# Editing a minibinder against adenylate kinase

Target, bacterial adenylate kinase: MRVIFLGPPGAGKGTQARRAAARWGVPWIATGDMLRGAVAAGSPLGRRAKAFVERGELVPDEVVIDLVAERLDRDDARKGFLLDGFPRTLAQAEALERLLAERGVALDRVLDFEVGEEELVRRLAGRRICGRCGACYHVHSSPPQAEGRCDRCEGALVQREDDRPDTVRRRLQVYRAATRPLVEHYRVQGLLEMVPGEGTVEEVFQAVLAAAEGGR

Starting binder: QPLRFSDLSPREQRRLRNLFRFLKVNFGGEFFEQFPGDTHSDSDYDQFIDFAIEEIGRDELLDFLRN

Predicted starting complex, target first:
């Protein structure tokens, strides 16, 4: 399985990506993999990326794509992968397609998580962060032991300004406008499948399997 | 003892901010969904330090920041 997960912030992609990658026996390739690549002193590509990052220069798209290619060329990704967080633009999607075509493989599916605006607002507005140490909580899913207090340092928990409902709605509008060309690109190719992202973790996981595996 | 952004030298802080920006802009992902804006606090960078230590270890992160 060679799959991409798309979806707005709060859609629950990470929870589902972990389970789906395990089910399919493929690596879940996300930001942590790119962090390792960018700081690696032991490879020519890692040194190129590190040099740009250390100087605060824009990393050329070709270096970004090459970091992804290096990760996809590892033995554990040979039979497939689950990409999360990349591609983010149409140009990156087209470059990824060229990269895969050069290797004689193609994407199987692109799963786009669909969650209603009200539900995403509820999920994001429930987030709390310790103002002192940065520990993260959620009022429903991962609450602190004592209301409003950090379990690690006893600092006050705060709601980020970015998590206020009006701000969340604006973030979702920006996200959807920015990703529309990417989603349409995959839709026209017949690769896009919508995943209903509301429901229990198990219900959404079954929808992920149905969308990716085609019920076969 | 946790490594904090305020413990870093100005040069190390700049490199950490550069690394944060690079990953957020080019790869995004679940971790960076917490930080949608263009400006970030010391607490935001402390969370990134924790994420990076979990992914690559304290010694590897410090080697990048210092060398």
């Amino acid at each position: 399985m060679r799959v991409i997960f798309l979806g707005p912030p709060g859609a629950g992609k990470g929870t589902q990506a972990r389970r789906a990658a395990a089910r399919w026996g493929v690596p879940w390739i996300a930001t942590g993999d790119m962090l390792r690549g960018a700081v690696a002193a032991g490879s020519p590509l890692g040194r190129r990326a590190k040099a740009f990052v250390e100087r605060g220069e824009l990393v050329p798209d070709e270096v970004v794509i090459d970091l992804v290619a290096e990760r996809l060329d590892r033995d554990d990704a040979r039979k497939g992968f689950l990409l999360d967080g990349f591609p983010r633009t149409l140009a990156q999607a087209e470059a990824l397609e060229r990269l895969l075509a050069e290797r004689g493989v193609a994407l199987d599916r692109v799963l786009d998580f669909e969650v209603g605006e009200e539900e995403l607002v509820r999920r994001l507005a429930g987030r709390r962060i310790c103002g002192r140490c940065g520990a993260c909580y959620h009022v429903h899913s991962s609450p602190p032991q004592a209301e409003g207090r950090c379990d690690r340092c006893e600092g006050a928990l705060v709601q980020r300004e970015d998590d206020r409902p009006d701000t969340v709605r604006r973030r979702l509008q920006v996200y959807r406008a920015a990703t529309r060309p990417l989603v349409e690109h995959y839709r026209v190719q017949g690769l896009l499948e919508m995943v209903p992202g509301e429901g229990t973790v198990e219900e959404v996981f079954q929808a992920v399997l149905a969308a990716a595996e085609g019920g076969r | 003892q946790p490594l904090r952004f305020s413990d870093l030298s100005p040069r190390e802080q700049r490199r950490l901010r550069n690394l944060f920006r690079f990953l957020k802009v080019n790869f995004g992902g679940e971790f960076f969904e917490q930080f949608p804006g263009d400006t970030h606090s010391d607490s935001d960078y402390d969370q990134f330090i924790d994420f990076a230590i979990e992914e690559i270890g304290r010694d590897e992160l410090l080697d990048f920041l210092r060398n």

All structures here are modelled, and every effect on binding is computed from them rather than measured.

## Step 1: F64M

In the starting binder, the first incumbent, F64 of helix 4 rests against target V39, K50 and V53. True or false: F64M changes predicted binding very little.

False; predicted binding deteriorates, and F64 stays. Methionine keeps target V39 and K50 but loses V53, while binder L19 parts from target V39. A broad ring probably fills this space better than a flexible chain.

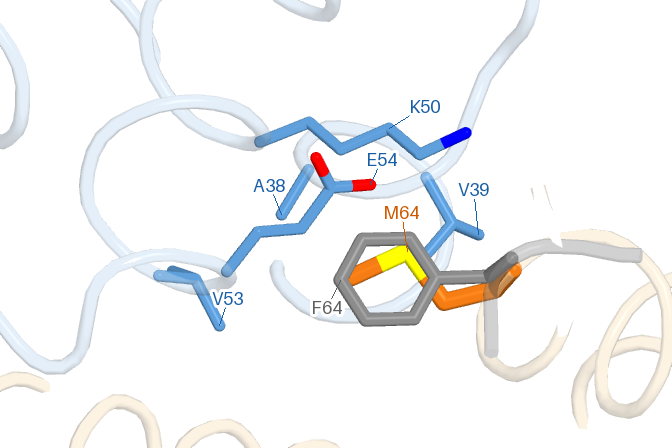
F64M beside target V39, K50 and V53, with the old side chain gray, the new one orange and target residues blue. Here and below, any dashes link polar atoms that lie close in one sampled model; only those that persist from model to model count as bonds in the text.

## Step 2: F27V

Binder F27, in helix 1, nestles among target M34, V64 and F86. Would you expect F27V to give a stronger or weaker binder?

Weaker, by prediction, so the edit is dropped. Valine retains only target M34 and seems too short to span this hydrophobic pocket.

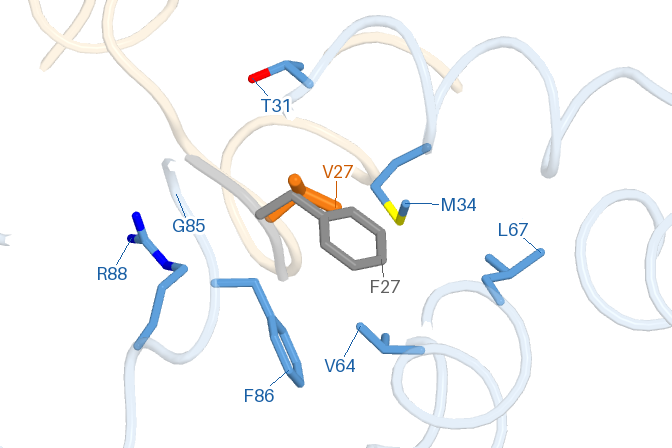
F27V with target M34, V64 and F86.

## Step 3: P36E

The binder's loop residue P36 lies against target D162 and R171. In which direction, if any, does P36E move predicted binding?

There is no clear shift, and the incumbent stands. Glutamate forms a salt bridge with target R171 but gives up D162, and binder E33 loses a hydrogen bond to target G10. The gains and losses may cancel.

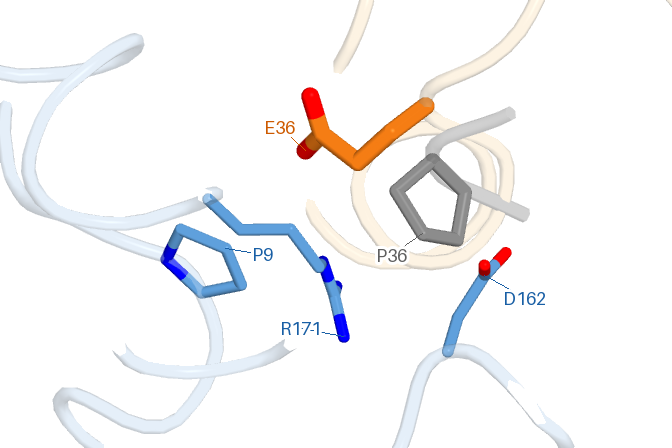
P36E with target P9, D162 and R171.

## Step 4: F22M+F64Y

Binder F22, in helix 1, touches target A38, V53 and V59, while binder F64 meets target V39, K50 and V53. True or false: F22M+F64Y leaves predicted binding much as it is.

False; predicted binding improves, and both edits enter the incumbent. M22 keeps target V53 and V59. Y64 keeps target V39 and K50, adding a hydrogen bond from its backbone to the latter. That bond may help, but this step cannot separate the edits.

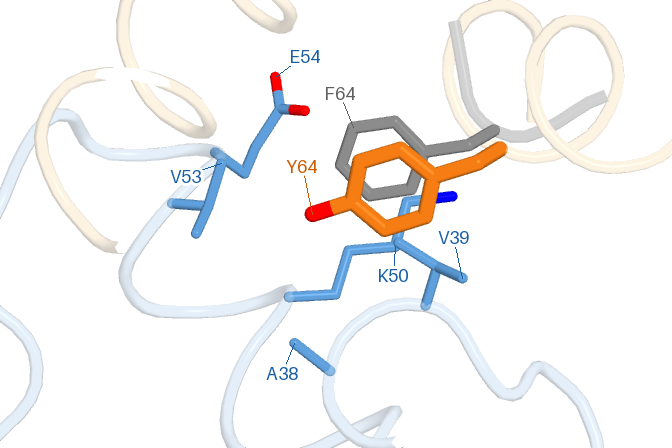
F64Y with target V39, K50 and V53.

## Step 5: R15I

Binder R15, in helix 1, forms a salt bridge with target E54 and sits near target K50. Would R15I make the predicted interaction stronger or weaker?

Stronger in the model, and I15 is carried forward. Isoleucine only grazes target V53 and E54. Removing a positive charge beside the target's lysine plausibly outweighs the lost salt bridge.

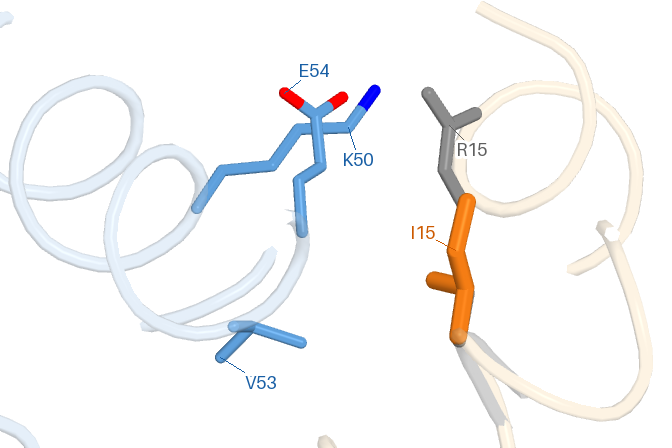
R15I with target K50, V53 and E54.

## Step 6: F27Y+F32N

Binder F27 now contacts target M34, V64, L67 and F86, and binder F32, in helix 2, covers target T31. Which way, if at all, does F27Y+F32N shift predicted binding?

Downward, so neither edit is kept. Y27 loses target L67 and F86, while N32 leaves target T31 and merely brushes P9 and R88. Added polarity may be costly at either position, or at both.

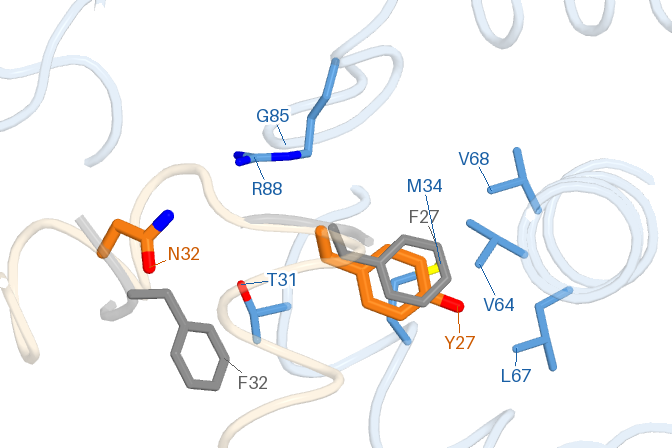
F27Y+F32N with target T31, M34, V64, L67 and R88.

## Step 7: F32Y

The ring of binder F32 leans on target T31. True or false: compared with the incumbent, F32Y makes little difference to predicted binding.

False; predicted binding weakens, and F32 remains. Tyrosine still meets target T31, and binder G28 even gains a backbone hydrogen bond with target G85. The contacts do not explain the decline.

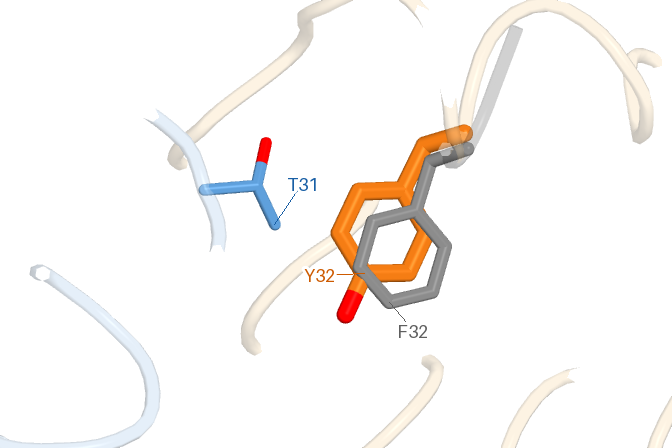
F32Y with target T31.

## Step 8: F35Y

Binder F35, in a loop, makes only glancing contact with target R160. With F35Y, would you expect stronger or weaker binding?

Neither; the prediction is comparable, and the incumbent holds. Tyrosine touches target R160 just as lightly, so its hydroxyl apparently adds little.

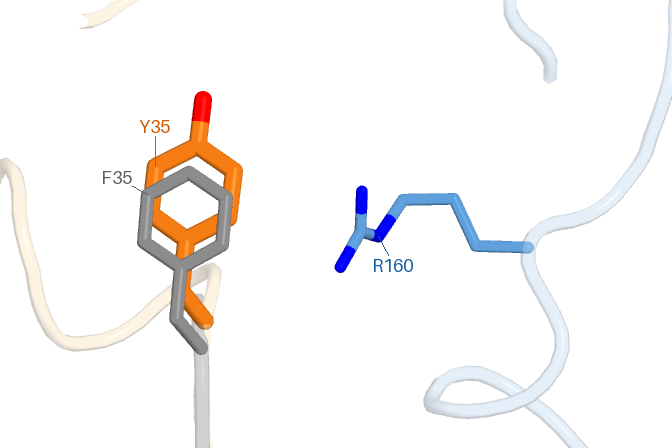
F35Y with target R160.

## Step 9: L19Y

Binder L19, in helix 1, fits against target L35 and V39. For L19Y, what is the direction of any predicted change?

Steeply downward in predicted binding, so L19 stays. Tyrosine contacts target L35, V39 and V53 and hydrogen-bonds to the backbone of L35, but binder E55 loses its contact with that leucine. The larger, more polar side chain may crowd a snug hydrophobic site despite its extra contacts.

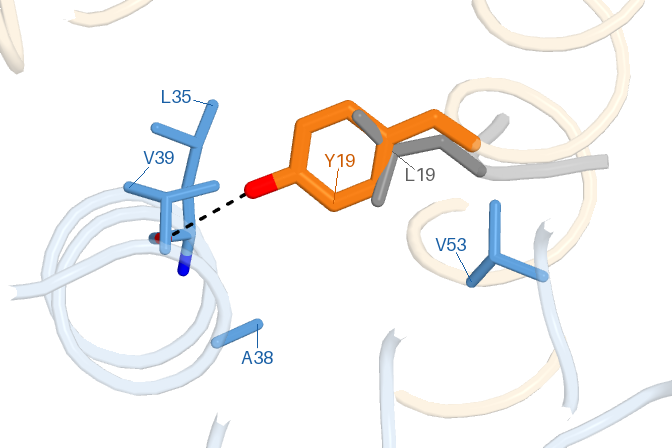
L19Y with target L35, V39 and V53.

## Step 10: S43Q+Y64Q

Binder S43, in helix 3, skims target C130 and G134, while binder Y64 lies against target V39 and K50. True or false: S43Q+Y64Q hardly alters predicted binding.

False; predicted binding falls sharply, and both edits are discarded. Q43 hydrogen-bonds to the backbone of target G131, and Q64 to target K50 and the V39 backbone, but binder L19 loses target V39. The new bonds may not repay the missing ring, though neither edit is tested alone.

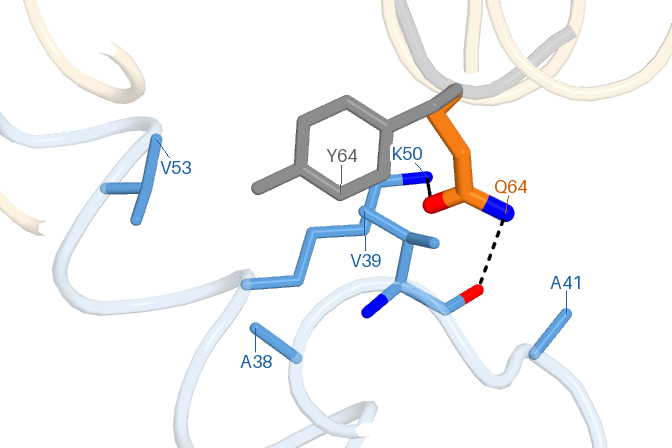
Y64Q with target V39, K50 and V53.

## Step 11: M22F

Binder M22 touches target V53 and V59. If M22F restores the original phenylalanine, is the modelled binder stronger or weaker?

Neither; predicted binding is similar, and M22 remains. The ring keeps both contacts and adds target L67. Either hydrophobic residue seems to serve, which points to F64Y as the likelier source of the gain in step 4.

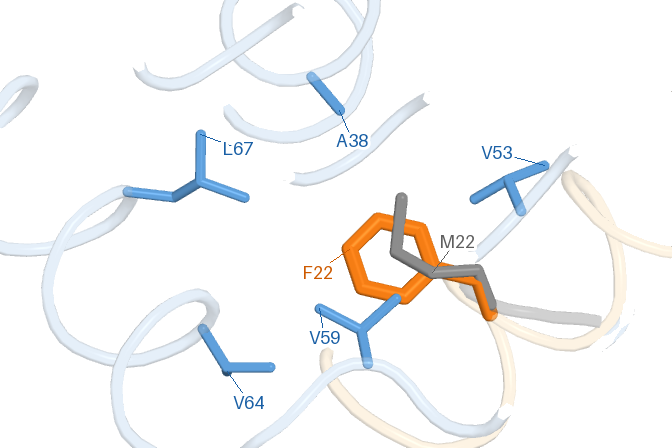
M22F with target V53, V59 and L67.

## Step 12: F5Y+E33D

Binder F5, in a loop, has no lasting contact with the target. Binder E33, in helix 2, touches target P9 and forms a salt bridge with K13. Which way, if any, does F5Y+E33D move predicted binding?

It stays about level, and the incumbent is unchanged. Y5 likewise finds no steady partner. D33 keeps target P9 and pairs with target R88 instead, so one salt bridge may substitute for another.

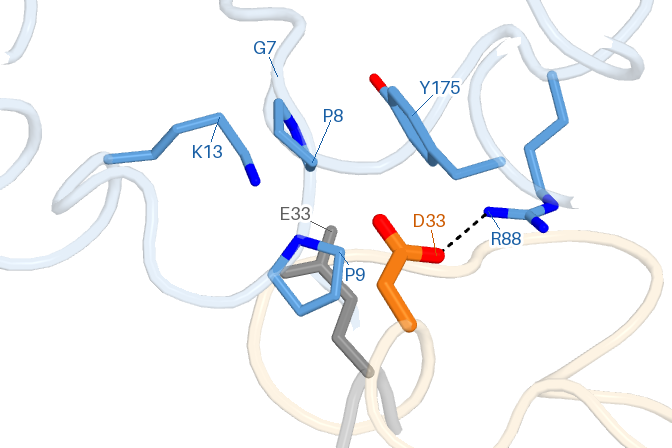
E33D with target P9, K13 and R88.

## Step 13: Y64E

Binder Y64 contacts target V39 and K50, its backbone hydrogen-bonded to the lysine. True or false: Y64E has little effect on predicted binding.

False; predicted binding is far weaker, and Y64 stays. Glutamate touches both residues and forms a salt bridge with target K50, but the backbone bond disappears and binder L19 loses target V39. The methionine and glutamine variants also lose that leucine contact, suggesting that a ring here supports neighbouring packing.

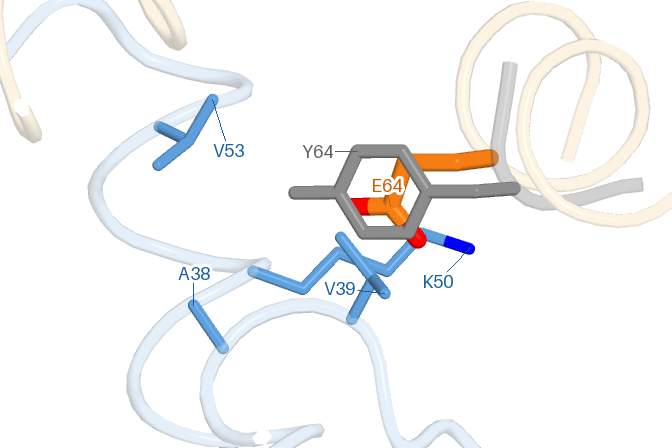
Y64E with target V39, K50 and V53.

## Step 14: N26L

Binder N26, in helix 1, sits against target V64. Would you predict a stronger or weaker binder from N26L?

Neither; computed binding is comparable, so N26 is retained. Leucine adds target L58 and V59, while binder F51 loses target T31, perhaps offsetting the extra hydrophobic contact.

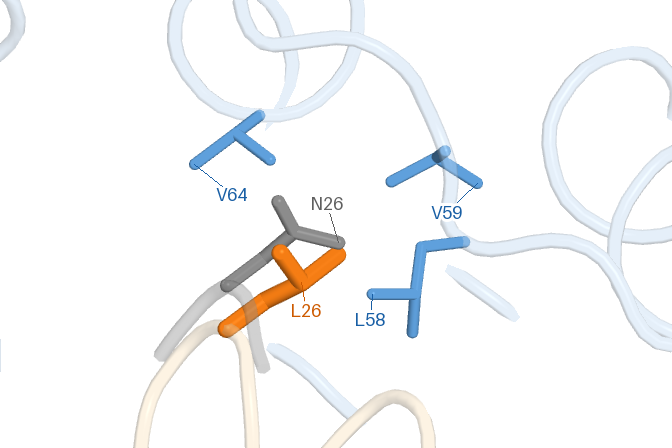
N26L with target L58, V59 and V64.

## Step 15: Q47R

Binder Q47, in helix 3, rests on target G134. In which direction, if any, does Q47R take predicted binding?

In neither, and the edit is set aside. Arginine keeps the contact and hydrogen-bonds to the backbone of target G134. Such a bond may do little more than replace one with water.

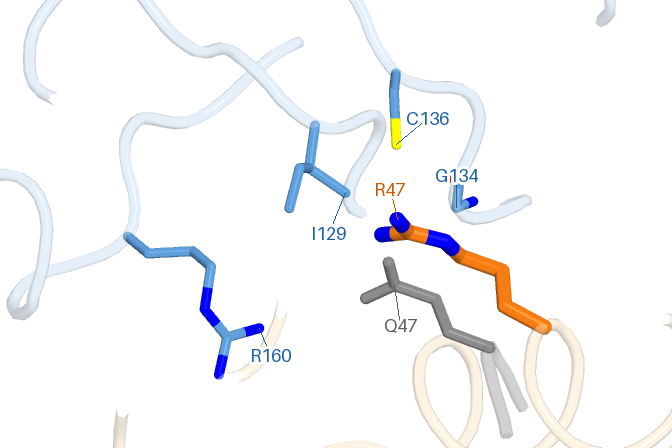
Q47R with target I129, G134 and C136.

## Step 16: I15V+M22F

Binder I15 lightly brushes target V53 and E54, and binder M22 meets target V53 and V59. True or false: I15V+M22F changes predicted binding very little.

True, so the incumbent continues. V15 grazes only target V53, and F22 again adds target L67. Since M22F alone is about neutral, trimming the loosely engaged isoleucine appears to cost little.

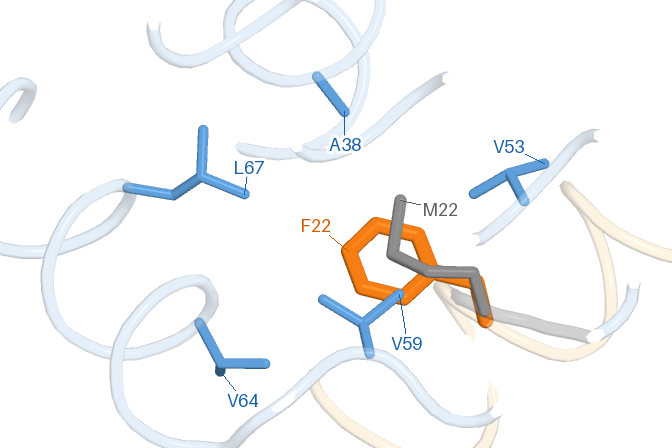
M22F with target A38, V53, V59 and L67.

## Step 17: L19E+E30T

Binder L19 contacts target L35 and V39, while binder E30, in helix 2, just reaches target G14, W28 and D84. Would L19E+E30T make modelled binding stronger or weaker?

Much weaker, by prediction, and both edits are dropped. T30 settles against target G14 and hydrogen-bonds to D84, but E19 loses target V39, and binder E55 loses target L35. A charge on this hydrophobic patch is the likely cost, although the paired edits leave that uncertain.

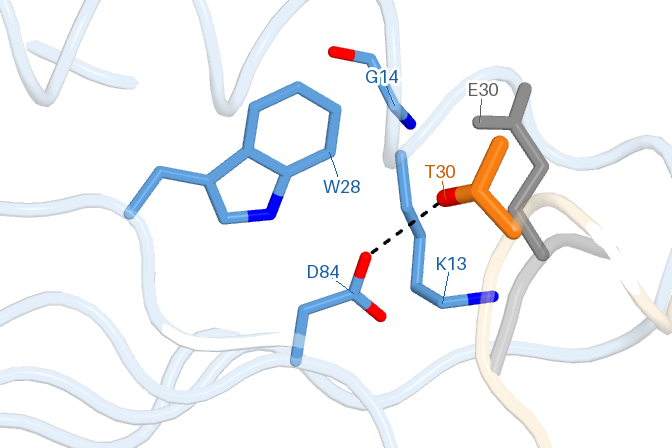
E30T with target G14, W28 and D84.

## Step 18: I15L

Binder I15 remains in only marginal contact with target V53 and E54. For I15L, what is the direction of any change in predicted binding?

Upward: predicted binding improves, and L15 joins the incumbent. Leucine now lies snugly against both residues, and a backbone hydrogen bond to target R88 passes from binder V25 to F27. Branching farther from the backbone probably lets leucine cover a surface that isoleucine and valine only skim.

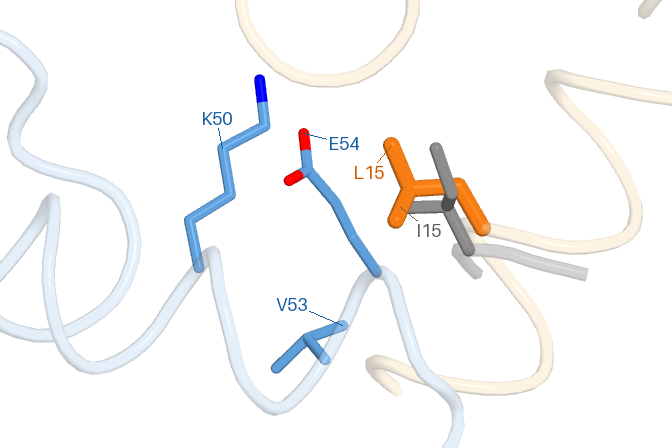
I15L with target K50, V53 and E54.

## What this target wants from a binder

The best design overall carries R15L+F22M+F64Y and is predicted to bind far better than the start.

Its sequence: QPLRFSDLSPREQRLLRNLFRMLKVNFGGEFFEQFPGDTHSDSDYDQFIDFAIEEIGRDELLDYLRN

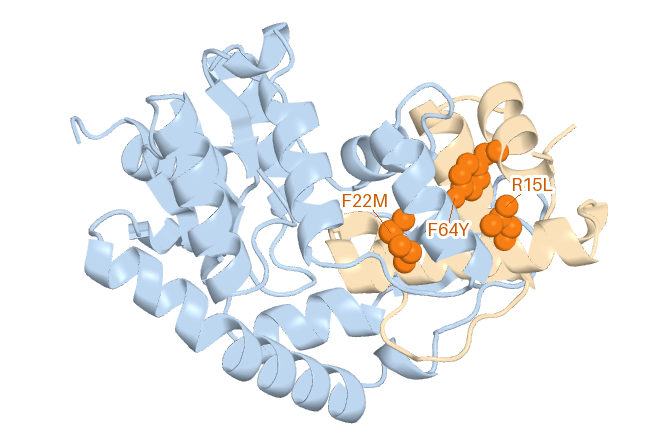
The final complex, with the target pale blue, the binder pale orange and side chains that differ from the start as orange spheres.

The predictions favor a closely fitted hydrophobic face on binder helix 1. They prefer leucine at 15 against target V53 and E54, leucine at 19 against target L35 and V39, and phenylalanine at 27 among target M34, V64 and L67. Position 22 accepts methionine or phenylalanine. Elsewhere they favor phenylalanine at 32 over target T31, and an aromatic ring at 64, probably best as tyrosine, against target V39 and K50.

Binder E33, D44 and E55 make modelled salt bridges with target K13, R160 and R36, respectively, though no step tests removing these charges. The edits tried at binder positions 5, 26, 33, 35, 36 and 47 leave predicted binding about the same.

The predictions argue against arginine at 15, tyrosine and probably a charge at 19, a small side chain at 27, tyrosine at 32, and losing the ring at 64. At positions 19 and 64 especially, they favor preserving hydrophobic fit over trading it for a new hydrogen bond or salt bridge.